A phenylalanine on a loop, close to a methionine and to helices bearing lysine and arginine, marks this site on Actin-binding Rho-activating protein from Rhabditida.

Target sequence: MEQNDAIQSKDDVYSKDFAPKKINKDSSEYGRPKPGTLTEQRAKKAAAHVHREMLTLCEVVEDYGKRDKEDGPIRITFGRLFTIYVNISDKVVGTLLRARKHKMIDFEGEMLFQKRDDHVIITLLLEGSELKAAIRAHAAANPKD

Starting design, an 85-residue minibinder: SRDERIAEEMINLALELIATDDPEYLDEFQKIYTSPDLPSAEKYQNLFGKLIINMLEIAEAKSEEEAEKYKNKARQAIKDFYASQ

Here is the predicted structure of the unmutated complex.
Amino acid sequence: MEQNDAIQSKDDVYSKDFAPKKINKDSSEYGRPKPGTLTEQRAKKAAAHVHREMLTLCEVVEDYGKRDKEDGPIRITFGRLFTIYVNISDKVVGTLLRARKHKMIDFEGEMLFQKRDDHVIITLLLEGSELKAAIRAHAAANPKD
Amino acid sequence: SRDERIAEEMINLALELIATDDPEYLDEFQKIYTSPDLPSAEKYQNLFGKLIINMLEIAEAKSEEEAEKYKNKARQAIKDFYASQ
Repeated sequence: MEQNDAIQSKDDVYSKDFAPKKINKDSSEYGRPKPGTLTEQRAKKAAAHVHREMLTLCEVVEDYGKRDKEDGPIRITFGRLFTIYVNISDKVVGTLLRARKHKMIDFEGEMLFQKRDDHVIITLLLEGSELKAAIRAHAAANPKD
Repeated sequence: SRDERIAEEMINLALELIATDDPEYLDEFQKIYTSPDLPSAEKYQNLFGKLIINMLEIAEAKSEEEAEKYKNKARQAIKDFYASQ
């Protein structure tokens, strides 16, 4: 059985030498939205929606989490939060990663994987009157969104 | 295998986001990521975690330069996955 050296396998499609079909980057449909376009309006609406999702996450953690110490932060395990989120959104992990980036919550580790990371502690950083103020500010800035 | 098929679908969603900047591909990726059918072996967990982190950064990027940085990281994660098989 002699191999044919002229043919590369399809598994090489992700090598650094492989380039997928190029998309015309001069197209107005490609890249970051230009100011004043319908694409920019959609991007702003999406960002507001992502921000509301993060605020909802904080509300859920505040409602279902517990303090380990009388004056300590509210905390909840990832596994329990995941279970609660079955009825809320299928984006809980993405929302957690974004909320940590924005310093609204904290947890250890680069990523969260269901089952494996069920015991990882989610700590609420934005709570109480500050959370209520953030929710009111978001609603004022994004009416009916 | 089923796991391989799901991983290829998730890779394809990441590549489509990179090519088009269409956030629908990130939405579909997240649906699979939180699904009970998500492959659980360590090689898949490493791949999917790196992909979702970089795909979220692509979606939030404020410039083409910033987006390209995270697109390259996502491409590298895919390359590393296939290199490790």

Nothing here is measured: every structure and outcome is a computed prediction. Each mutant carries a binder substitution made on the current lead, initially the starting design, and is compared with that lead.

Q: Is the E57N mutant worth pursuing for binding?

A: Yes, it is predicted to bind far better, and it becomes the current lead. On helix 3, a salt bridge to target K101 gives way to a neutral hydrogen bond. Elsewhere, binder A61 gains a backbone hydrogen bond to target R32, while binder D21 and Y33 lose contact with target R32 and F113, respectively. These exchanges do not readily explain so large a gain.

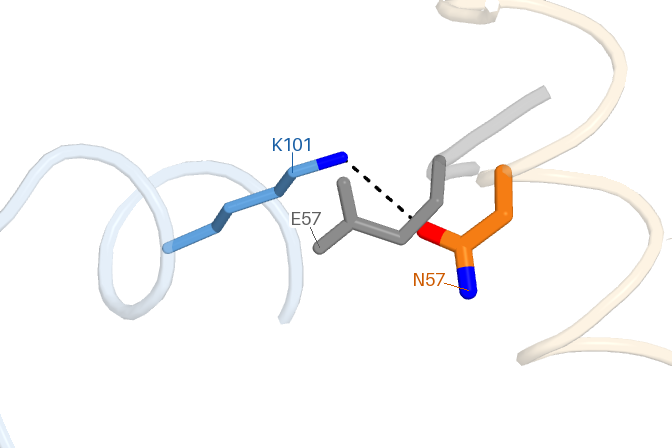
E57N beside target K101, with the old side chain gray, the new one orange and the target residue blue. Each close-up shows one of several predicted models, with close polar atoms joined by dashes; the text counts only contacts that most of the models share.

Q: Is complex formation favoured or disfavoured by Q45A?

A: Strongly disfavoured, in the prediction. This helix 3 glutamine rests against target F113, and with alanine no reliable binding arrangement emerges. A methyl group is probably too short to cover the ring.

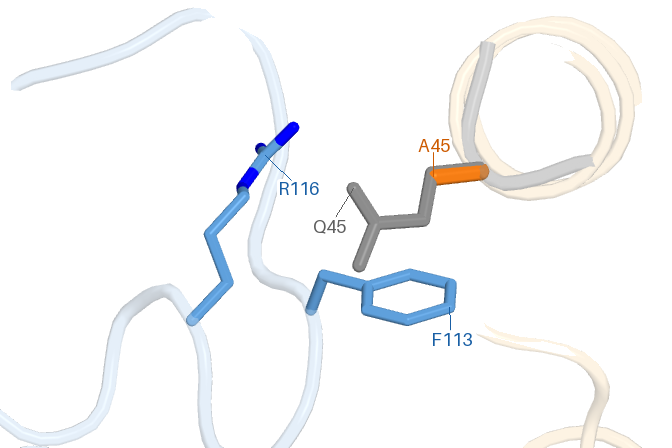
Q45A laid onto the earlier pose, with target F113 and R116.

Q: How would Y33F change the interaction with the target?

A: It is predicted to strengthen it, and the substitution is carried forward. On helix 2, tyrosine touches target V93 and hydrogen-bonds to the backbone of target L112. Phenylalanine lies against target V93, M111 and F113, suggesting that removing the hydroxyl lets the ring settle among nonpolar groups. The binder shifts, losing backbone hydrogen bonds to target R32 and Q114, while its I52 reaches target M111 and its E60 hydrogen-bonds to target H102.

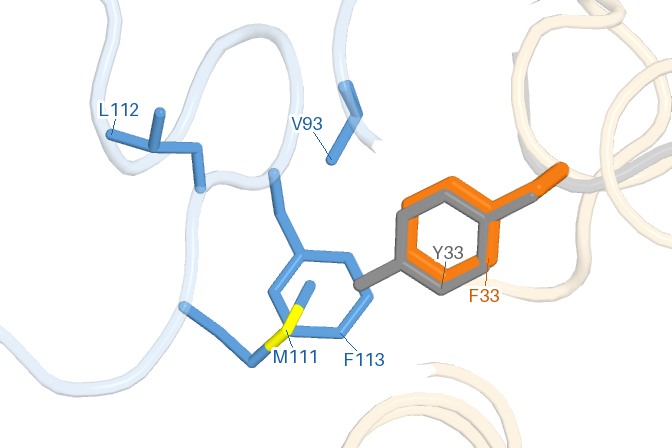
Y33F in the new pose, with target V93, M111, L112 and F113.

Q: Is binding impaired by G49P?

A: Yes, predicted binding is severely impaired. The glycine only grazes target M111 and F113, and the proline mutant cannot be placed with confidence. Proline probably distorts helix 3 or crowds this close approach.

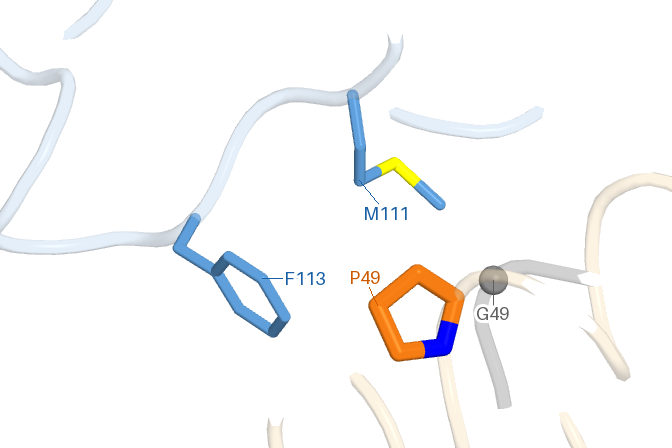
G49P beside target M111 and F113.

Q: Would S63V disrupt binding to the target?

A: Yes, modelled binding is badly disrupted, leaving no dependable pose. This loop serine has no lasting target contact, so contacts do not explain the loss. The turn may need a small polar residue.

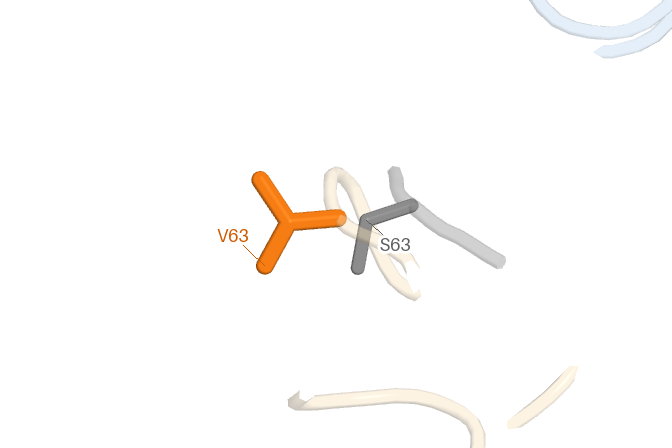
S63V, with no target residue near enough to draw.

Q: Should I prioritize L26V when choosing which binders to make?

A: No, expected binding falls sharply. Leucine on helix 2 merely brushes target R98, whereas valine meets target V93, G94 and M111 in a different pose. The shorter, branched side chain may alter how the binder's helices fit together, and new contacts need not mean a better fit.

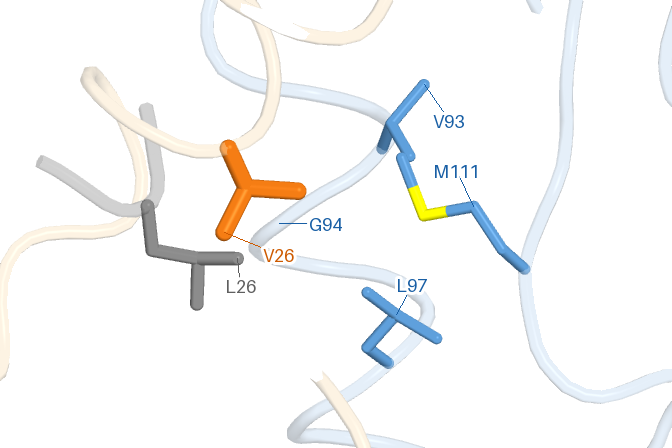
L26V in the new pose, with target V93, G94, L97 and M111.

Q: Is the F33K mutant worth pursuing?

A: No, it is predicted to bind far worse, with no convincing placement. Lysine removes the ring lying against target V93, M111 and F113, and burying its charge there would probably be costly.

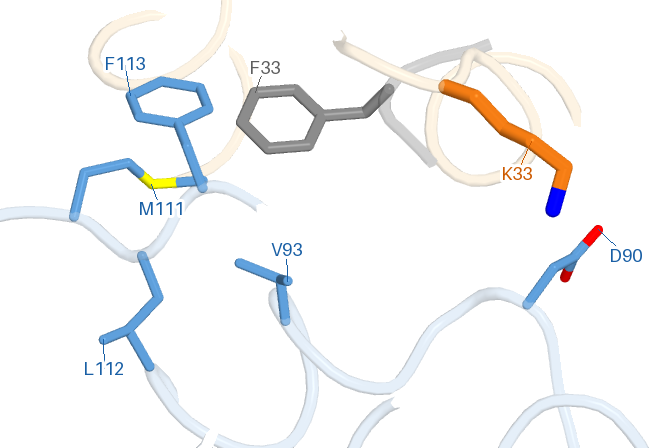
F33K with target D90, V93, M111, L112 and F113.

Q: Does R75P favour or disfavour complex formation?

A: It heavily disfavours the computed complex, whose geometry becomes uncertain. The arginine has no persistent target contact in the current lead, so a plausible cause is proline breaking the backbone hydrogen bonding of helix 4.

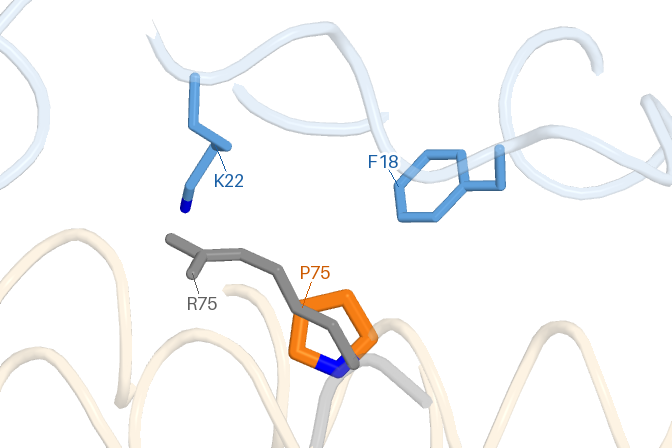
R75P laid onto the earlier pose, with target F18 and K22.

Q: What would E68D do to the interaction?

A: It is predicted to leave it about the same, so glutamate stays. The pose moves, but neither acid on helix 4 holds a steady target contact in this comparison, which may be why shortening the side chain matters little.

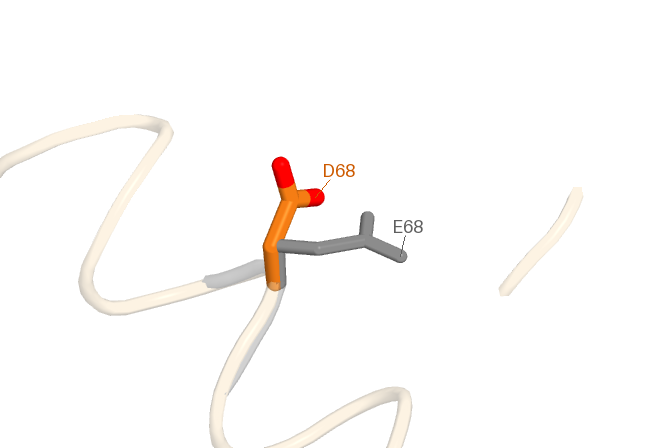
E68D in the new pose, with no target residue within drawing range.

Q: Does I53W impair binding?

A: Yes, greatly, according to the prediction. Isoleucine on helix 3 sits against target E110 and M111, while tryptophan meets target L97 instead. Its bulk seems to displace the binder, whose K31 and T34 lose their packing against target D90.

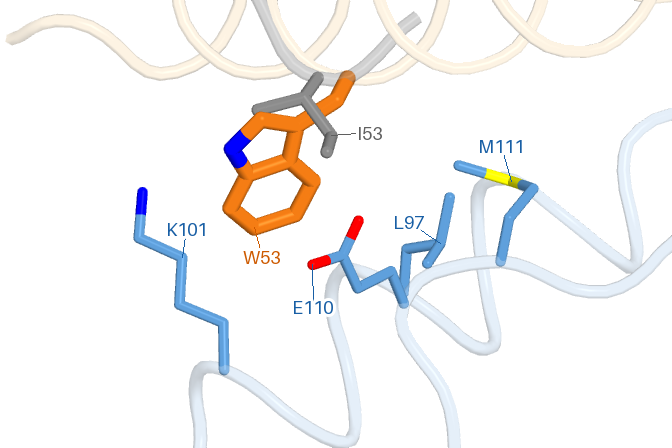
I53W with target L97, K101, E110 and M111.

Q: Would L56Y disrupt the complex?

A: Yes, binding is expected to suffer badly, and no trustworthy pose appears. This helix 3 leucine nestles against target G94, L97 and R98. The shallow space over the glycine may suit leucine but not a longer, rigid ring with a polar tip.

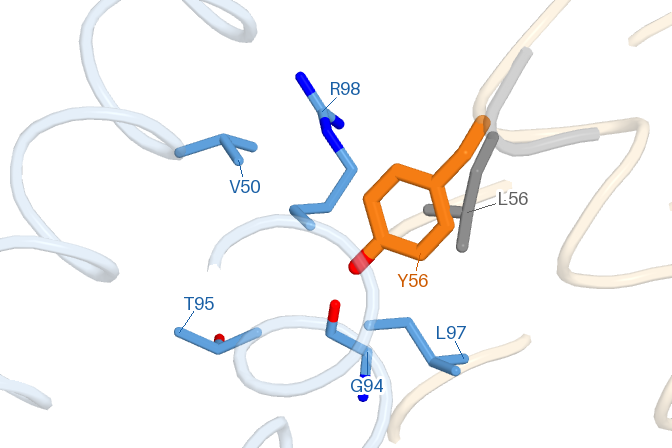
L56Y with target V50, G94, T95, L97 and R98.

Q: Does I52L deserve priority among binders to make?

A: Yes, predicted binding rises, and this mutant becomes the current lead. Isoleucine on helix 3 touches target M111, and leucine reaches target L97 as well. Moving the branch farther from the backbone may improve the nonpolar fit, although binder I53 leaves target M111 as the pose shifts.

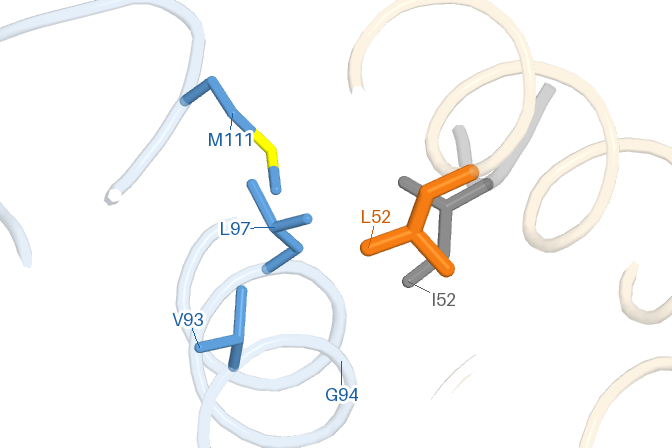
I52L with target V93, G94, L97 and M111.

Q: Is K79W worth pursuing?

A: Not for binding, which is modelled as about the same, so lysine stays. On helix 4, lysine has no stable target contact, whereas tryptophan leans on target Y14 in a shifted pose. That aromatic contact brings no evident net benefit.

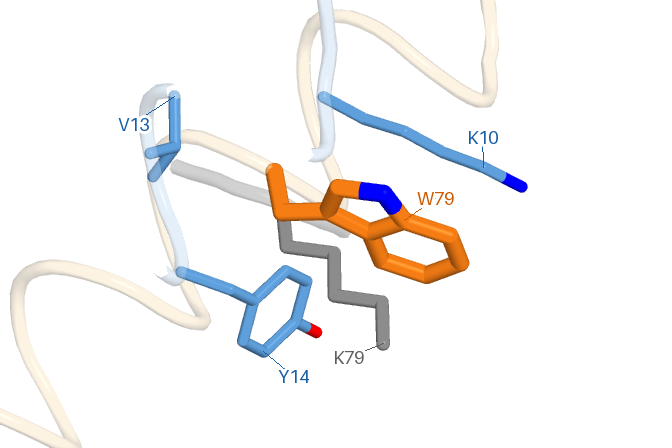
K79W with target K10, V13 and Y14.

Q: Is association with the target favoured or disfavoured by E60W?

A: It is predicted to be strongly disfavoured. Glutamate on helix 3 forms salt bridges with target R98 and K101 and a hydrogen bond with target H102. Tryptophan trades these for packing against target V50 and R98, probably a poor exchange in so basic a patch. The shifted binder gains backbone hydrogen bonds to target Q114, but its L52 and L56 leave target L97.

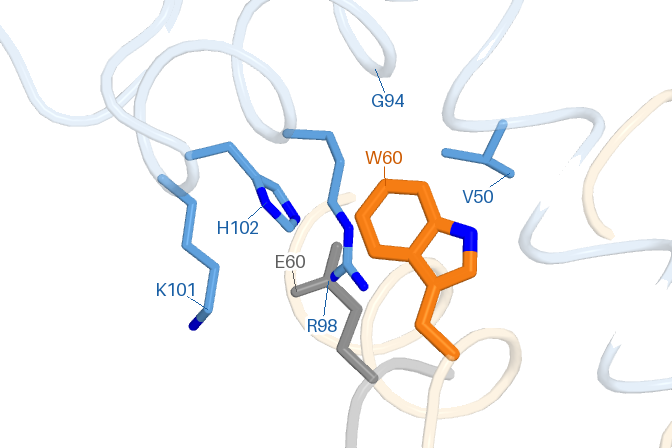
E60W with target V50, G94, R98, K101 and H102.

Q: How would A83Q change the interaction?

A: Little change is expected, and alanine is retained. Although the pose shifts, neither residue at this helix 4 position engages the target consistently.

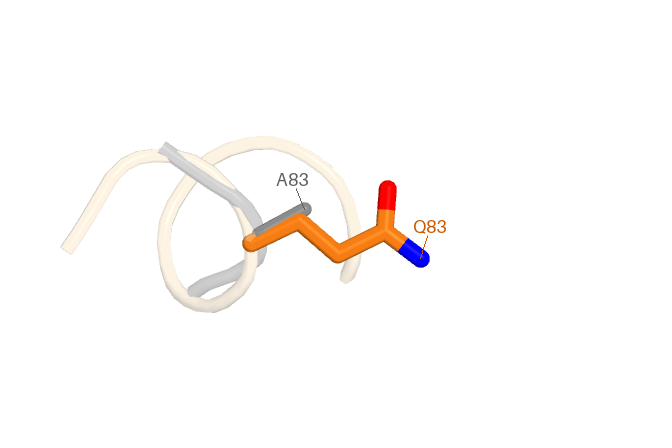
A83Q in the new pose, with no target residue close enough to show.

Q: Is binding impaired by L15H?

A: No, predicted binding is roughly preserved, and the current lead stands. Leucine on helix 1 only skims target V13 and F18, and histidine makes no lasting contact. As the pose shifts, binder I53 and L56 regain target M111 and G94, respectively, while binder E60 loses packing against target H102. These changes may offset one another.

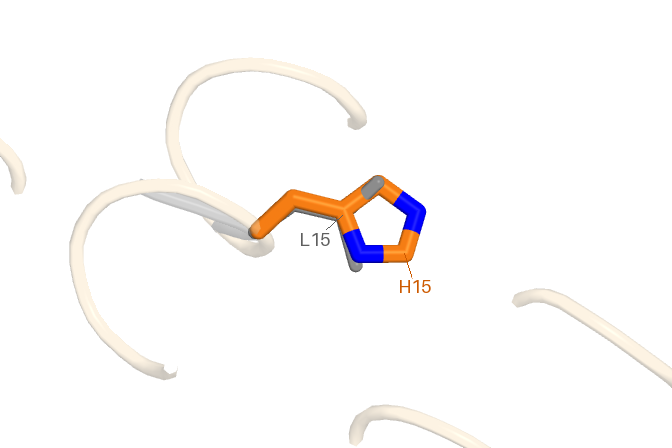
L15H in the new pose, with no target residue near enough to appear.

The best design in the series is E57N+Y33F+I52L, predicted to bind far better than the start, with a confidently modelled interface.

Its sequence: SRDERIAEEMINLALELIATDDPEYLDEFQKIFTSPDLPSAEKYQNLFGKLLINMLNIAEAKSEEEAEKYKNKARQAIKDFYASQ

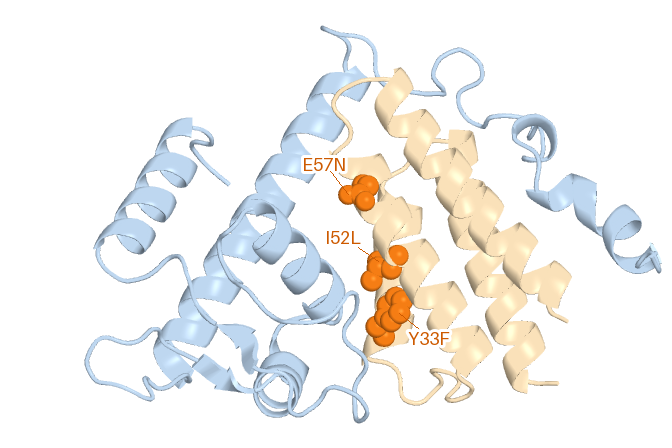
The whole final complex, with the target pale blue, the binder pale orange and side chains that differ from the start as orange spheres.

Against this target, the predictions favour a closely fitted nonpolar centre: binder F33 against target V93, M111 and F113, binder L52 and L56 around target L97, binder I53 against target E110, and binder Q45 reaching over target F113. Beside it, they favour a neutral hydrogen-bonding N57 and an acidic E60 on the binder, both facing target K101, with E60 also engaging target R98 and H102. Binder D27, Q30, K31 and T34 line target D90 and K91, though no mutant tests them. In the final model, binder E68 and R75 also reach the region around target K16.

The predictions argue against large aromatics at binder positions 53, 56 and 60, lysine at 33, alanine at 45, valine at 26 or 63, and proline within helices 3 and 4.